A tryptophan on one of the target's helices marks this site, with aliphatic side chains and aspartates to one side and a lysine, a glutamine and an arginine nearby. The target is the pentacotripeptide-repeat region of a PRORP domain-containing protein from flowering plants (Mesangiospermae), and the binder is a nanobody. The structures and binding effects here may be plausible, but all are computed and none is measured.

Target sequence: MPQNGINPNTSTYNTMIAMFCHHRKEQQALQYLKNLENSPYCKPDVQSFYPLLKLYLRDGKTDKCLILLDDMVKKHHLCLDLAAFTLLIHGLCRANNCKWAYQLFREMIRQNIMPKYLTCSLLLKEVKEKNMYDAAAMIEDFMKKMKSS

Starting nanobody: QVQLQESGGGLVQPGGSLRLSCAASGFSIRDAIMGWFRQAPGKEREFVAASDFLGLRTNYADSVKGRFTISTDNAKNTVYLQMNSLNSGDTAVYYCAAADLTVDYIDRPEEYDYWGQGTQVTVSS

The predicted pose of the binder on its target:
Amino acid sequence: MPQNGINPNTSTYNTMIAMFCHHRKEQQALQYLKNLENSPYCKPDVQSFYPLLKLYLRDGKTDKCLILLDDMVKKHHLCLDLAAFTLLIHGLCRANNCKWAYQLFREMIRQNIMPKYLTCSLLLKEVKEKNMYDAAAMIEDFMKKMKSS
Amino acid sequence: QVQLQESGGGLVQPGGSLRLSCAASGFSIRDAIMGWFRQAPGKEREFVAASDFLGLRTNYADSVKGRFTISTDNAKNTVYLQMNSLNSGDTAVYYCAAADLTVDYIDRPEEYDYWGQGTQVTVSS
Repeated sequence: MPQNGINPNTSTYNTMIAMFCHHRKEQQALQYLKNLENSPYCKPDVQSFYPLLKLYLRDGKTDKCLILLDDMVKKHHLCLDLAAFTLLIHGLCRANNCKWAYQLFREMIRQNIMPKYLTCSLLLKEVKEKNMYDAAAMIEDFMKKMKSS
Repeated sequence: QVQLQESGGGLVQPGGSLRLSCAASGFSIRDAIMGWFRQAPGKEREFVAASDFLGLRTNYADSVKGRFTISTDNAKNTVYLQMNSLNSGDTAVYYCAAADLTVDYIDRPEEYDYWGQGTQVTVSS
């Protein structure tokens, strides 16, 4: 809630969202995010969503993670960066949703954001374990190109 | 059991608008490529629009680009096709379809495993 004569900025909201996520207070974090989204004075940025994404991925709640990503991309027109893609790919793999991890990997490459070798290696292992052989072939081809450059 | 049920078709005058709905059951639209195809009498089924849930892979046929918009309602597990500026060339049965998220080509009907029964759209002169 805004204090008398002082309007919270995005950084203020992000601090509260991160604090509530650290304490696993999902509903309170979501309320602060909702207030930020509806604020006439400031707008969400990637840091507004990052703590909730981490919380959902840690808890294996991949459906809530995807809904939040939809808001980030479609409602707020936010672009994912290397850190966000890495967080999502690794977290989705741990949450047993490597199909979405692979989809994000392809998008990361399409945007010319180079995945780290460890991210490629992790994803390759996961898609092989799930018998996603076409995905595995794509990742292996990409990794060969990384070595040759 | 996967089911796709289209609705919202009908008769409309040229220049008019319609919104088609496709209610999905048996799976989450968040985990699929959702597409719209259409088939006019005597013609092959043709691609209209498709997208993943996040819109990372979104495509429209050239004939509808700028006039049609694919969208979703997560709470209802439903995909929409907003059709504006309709003309007689848009008259067809419109089909909703779903494909595995990882398919290589979202504009090819052979990539889609599940199909609705279709809804008729007729643009009268």

Numbering is sequential along each chain, with no antibody scheme. The starting design is the first lead, and each round edits the current lead.

Round 1 is D52N, in CDR2, and binding probably deteriorates. The aspartate rests against target W100 and hydrogen-bonds to target Q103, whereas the asparagine variant cannot be placed reliably. The two side chains are nearly the same size, so the charge or the arrangement of hydrogen-bond acceptors may matter.

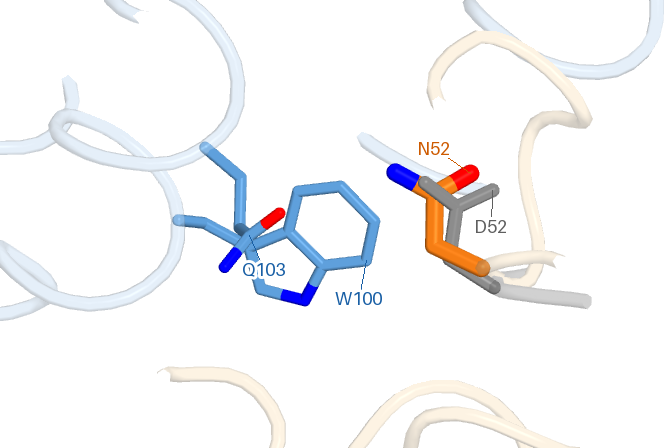
D52N beside target W100 and Q103, with the old side chain gray, the new one orange and target residues blue. In every panel, a dashed line is a polar contact in that particular model; the discussion ignores those that don't recur across predictions.

Round 2, L54I in CDR2, comes out as affinity-reducing in the prediction. The leucine lies against target L69, D70 and W100, and with isoleucine the binding mode becomes uncertain. Both are hydrophobic, which suggests that shape counts here: isoleucine branches closer to the backbone.

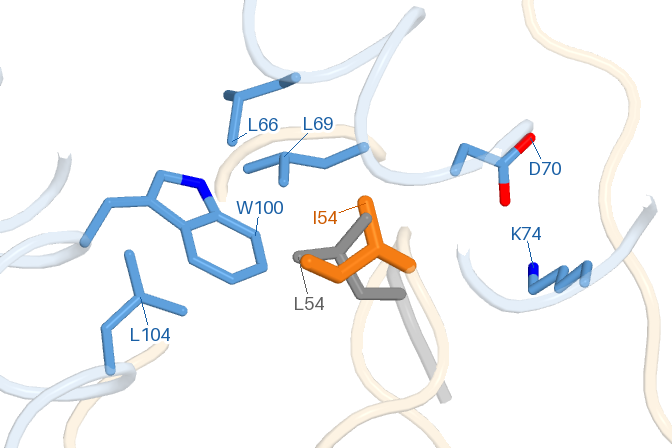
L54I with target L66, L69, D70 and W100.

Round 3 tries L54R, a weaker predicted binder than the current lead. No dependable pose emerges. Target D70 might look like a partner for arginine, but the leucine also touches target L69 and W100, and a long, charged side chain is probably a poor substitute for that packing.

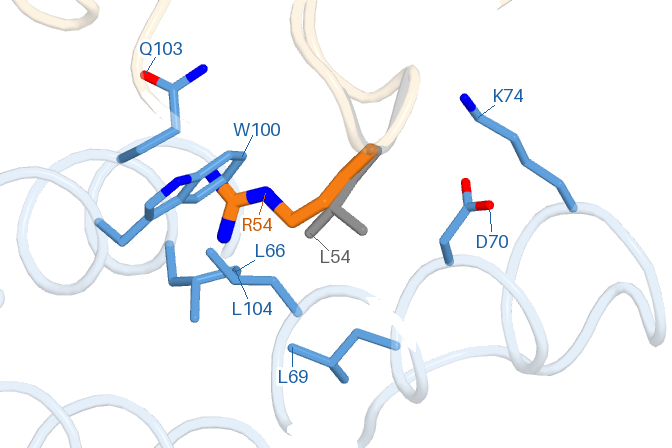
L54R laid onto the earlier design's pose, near target L69, D70 and W100.

Round 4 brings R30I, in CDR1. Binding probably improves, and this becomes the current lead. The arginine forms a salt bridge with target D63 and touches target I67. Isoleucine gives up the salt bridge but nestles against target D63, L66 and I67, keeping the backbone hydrogen bond to target W100. Binder F53 also gains contact with target I67. The added nonpolar packing seems to outweigh both the lost ion pair and a new like-charge approach between binder D31 and target D63.

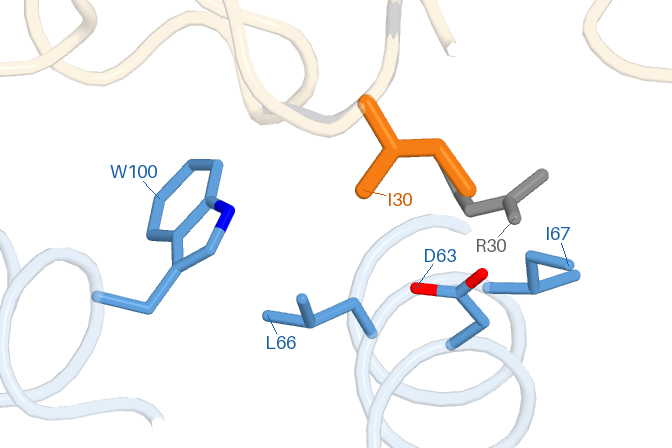
R30I among target D63, L66, I67 and W100.

Round 5 is I33P, at the end of CDR1, and the forecast is strongly affinity-reducing. The isoleucine only grazes target Q103, so losing that contact hardly explains why the variant has no reliable placement. Proline restricts the backbone and removes an amide hydrogen, which may disturb the nanobody's own structure.

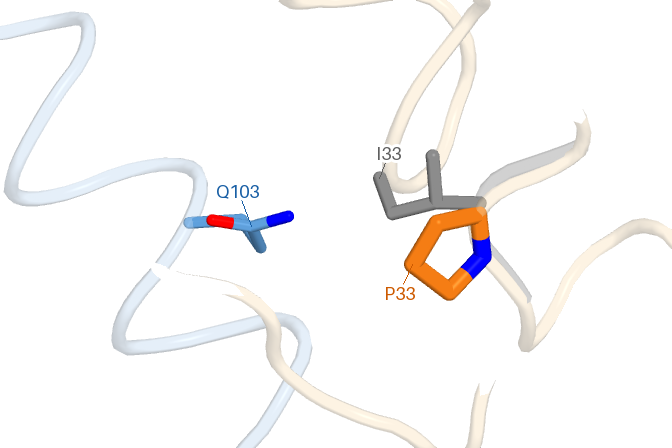
I33P laid onto the earlier design's pose, beside target Q103.

Round 6 combines I33V+D52P and, set against the current lead, gives a much weaker predicted binder. Binder I33's light touch on target Q103 and binder D52's contact with target W100 give way to an unresolved interface. A proline could distort CDR2, but the two edits cannot be judged separately.

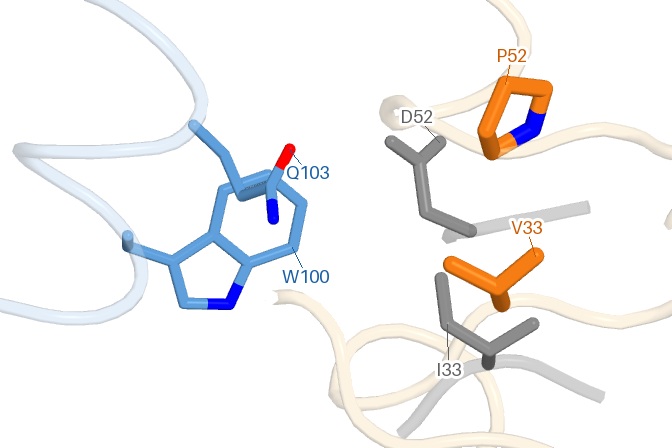
I33V+D52P with target W100 and Q103.

In round 7, with I30L+G55L, binding probably weakens. In the lead, binder I30 fits against target D63, L66 and I67, while G55 in CDR2 just brushes target K74. The variant has no trustworthy pose. Either the altered branching at 30 or the bulk replacing glycine could be responsible.

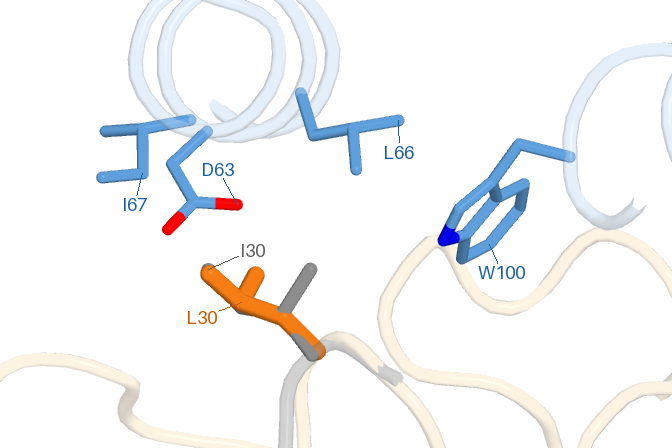
I30L with target D63, L66, I67 and W100.

Round 8 puts L101S into CDR3, with a sharp drop in predicted affinity. The leucine sits against target K99, W100 and Q103, and its backbone hydrogen-bonds to that glutamine. With serine, the complex is no longer well defined. A small polar side chain presumably cannot cover the tryptophan and the aliphatic stem of the lysine.

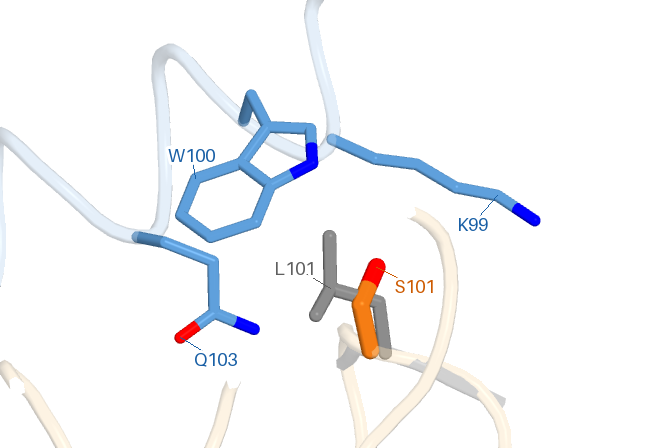
L101S beside target K99, W100 and Q103.

Round 9 is E111K, also in CDR3. The variant is predicted to bind far more strongly and takes over as the current lead. Neither glutamate nor lysine makes a lasting contact with the target, although binder F53 now reaches target W100. The charge reversal might influence how the acidic CDR3 is arranged, but the contacts do not explain a gain this large.

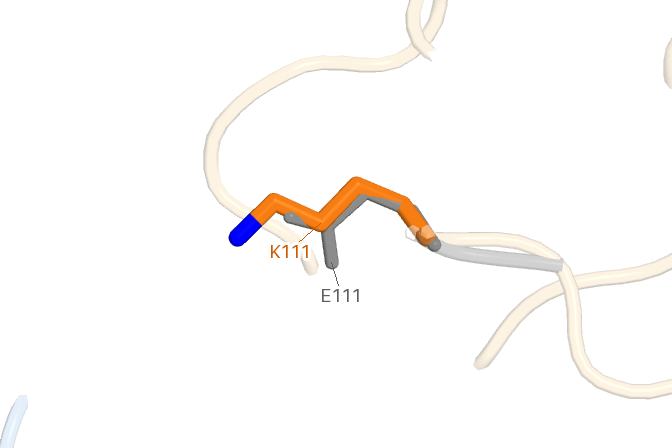
E111K, with no target residue close enough to be drawn.

For round 10's I30R+L54F, binding probably deteriorates badly. Binder I30 and L54 both touch target L66 and W100 in the lead, and the variant cannot be positioned with any certainty. Returning to arginine undoes an earlier gain, and phenylalanine may fit the leucine's space poorly, but their shares of the loss are unknown.

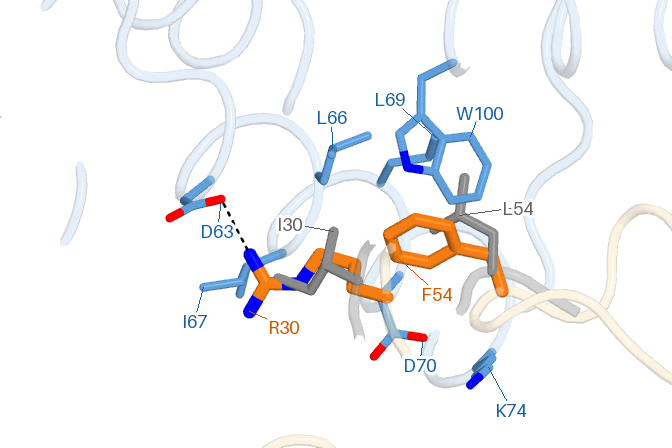
I30R+L54F with target D63, L66, I67, L69, D70 and W100.

Round 11, I30Y, is modelled as strongly affinity-reducing. Tyrosine retains the contacts with target D63 and I67 and the backbone hydrogen bond to target W100, but misses target L66. Binder F53 loses its contact with target W100 as well. Binder D31 is no longer close to target D63, yet that relief evidently does not compensate. As with arginine, a larger side chain fails to engage target L66, suggesting that this spot suits a compact aliphatic group.

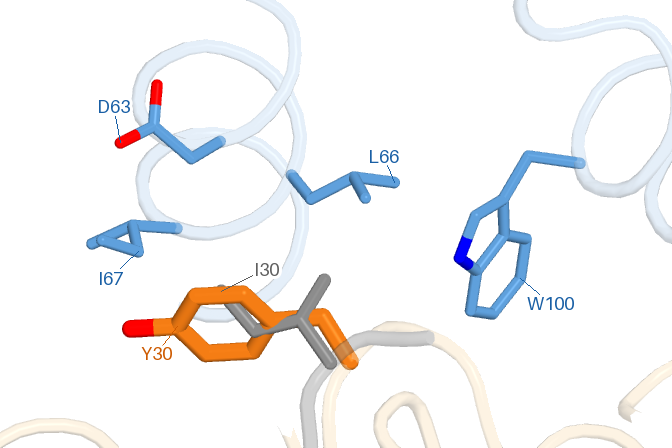
I30Y among target D63, L66, I67 and W100.

Round 12 tries G55S, and the prediction is a binder about equivalent to the current lead, so glycine stays. Serine turns a marginal contact with target K74 into a hydrogen bond. Such a bond may gain little over hydrogen bonding to water, or the loss of glycine's flexibility may offset it.

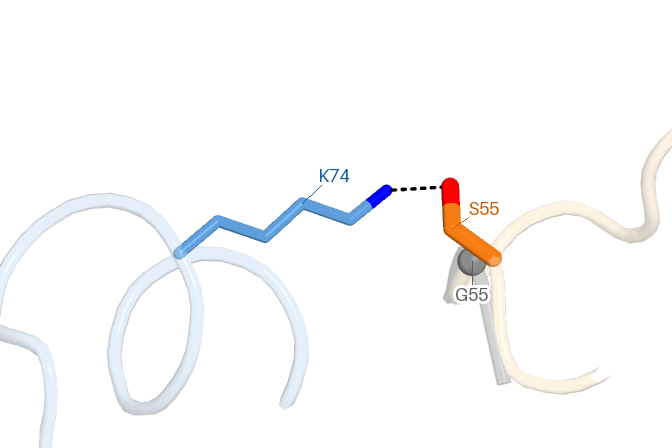
G55S beside target K74.

With F53D+V103D in round 13, binding probably falls off steeply. F53 in CDR2 spreads across target L66, I67, D70 and W100, with a backbone hydrogen bond to target K74, while V103 in CDR3 skims target R106. No convincing pose survives. Replacing a ring with a negative charge beside target D70 is a plausible cause, though the pair does not isolate it.

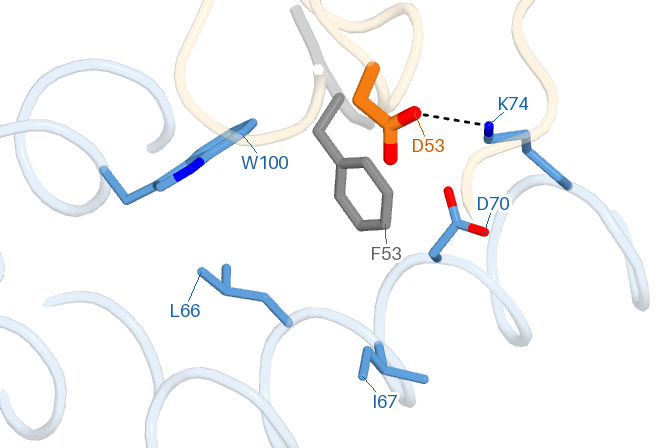
F53D with target L66, I67, D70, K74 and W100.

Round 14 is F53I, and the computed effect is reduced affinity. Isoleucine holds on to the backbone hydrogen bond with target K74 and the contact with target W100, but loses target L66, I67 and D70. Being hydrophobic appears insufficient here, with the ring's breadth needed to span the patch.

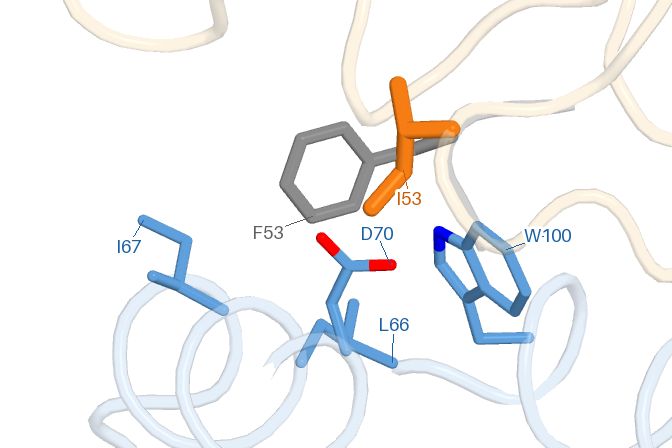
F53I with target L66, I67, D70 and W100.

Round 15 pairs I33M+V103E. Set against the current lead, it is a stronger predicted binder, and both edits are carried forward. Methionine grazes target Q103 just as isoleucine does. The glutamate, despite its charge, makes no steady contact with target R106, which the valine touched lightly, or with any other target residue. These contacts leave the gain unexplained, and neither edit can take the credit alone.

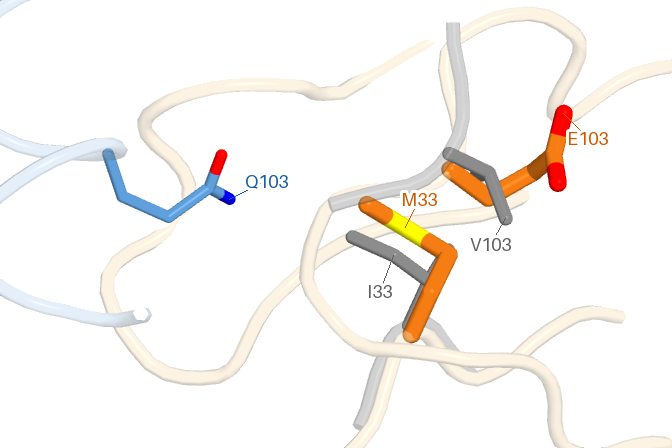
I33M+V103E with target Q103.

Round 16 makes T102L in CDR3, and binding probably worsens. Threonine rests on target K99 and Y102, and leucine keeps both while adding target Q103. However, binder L101 loses its packing and backbone hydrogen bond with that glutamine, and binder R57 stops packing against target R106. The larger side chain seems to win its contact at the expense of others.

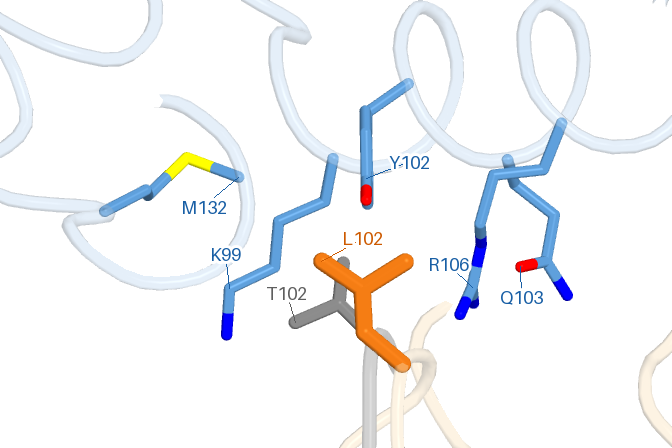
T102L with target K99, Y102, Q103 and R106.

Round 17, L54Y, registers as a large loss of predicted affinity. The leucine's contacts with target L69, D70 and W100 give way to an uncertain binding mode. Together with the isoleucine and arginine results, this suggests a space closely matched to leucine in size, shape and polarity.

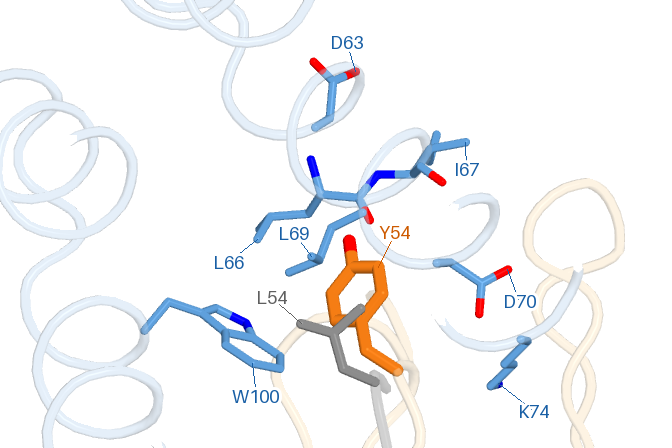
L54Y with target L66, L69, D70, K74 and W100.

The best design overall carries R30I+I33M+V103E+E111K. It is predicted to bind far better than the start, and its modelled interface is well defined.

Final sequence: QVQLQESGGGLVQPGGSLRLSCAASGFSIIDAMMGWFRQAPGKEREFVAASDFLGLRTNYADSVKGRFTISTDNAKNTVYLQMNSLNSGDTAVYYCAAADLTEDYIDRPEKYDYWGQGTQVTVSS

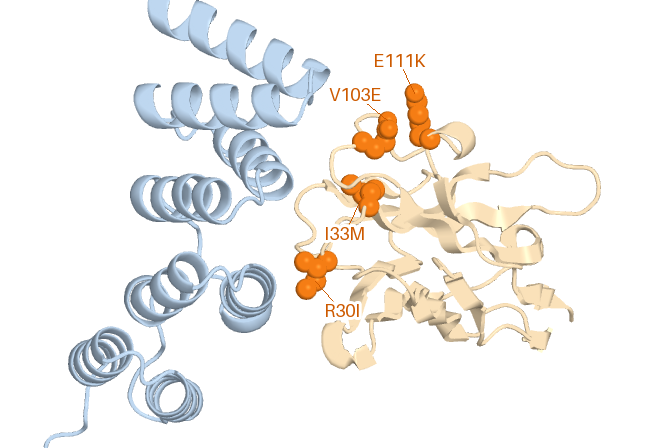
The final complex, with the target pale blue, the binder pale orange and side chains that differ from the start as orange spheres.

For this target, the predictions favor closely fitted nonpolar side chains around its W100 and the adjoining L66, I67 and L69. On the binder, that means isoleucine at 30, a broad phenylalanine ring at 53, and leucines at 54 and 101. They also favor keeping binder D52, which hydrogen-bonds to target Q103, and the small T102. Binder D100 and D104 form modelled salt bridges with target K99 and R106, respectively, though neither is tested by an edit. Away from the main contacts, lysine at binder 111 and the I33M+V103E pair are favored for unclear reasons.

On the binder side, the predictions argue against arginine or tyrosine at 30, proline at 33, every replacement tried at 52, 53 and 54, serine at 101 and leucine at 102. An extra hydrogen bond or contact does not by itself raise predicted affinity, so check what each edit does to the packing around it.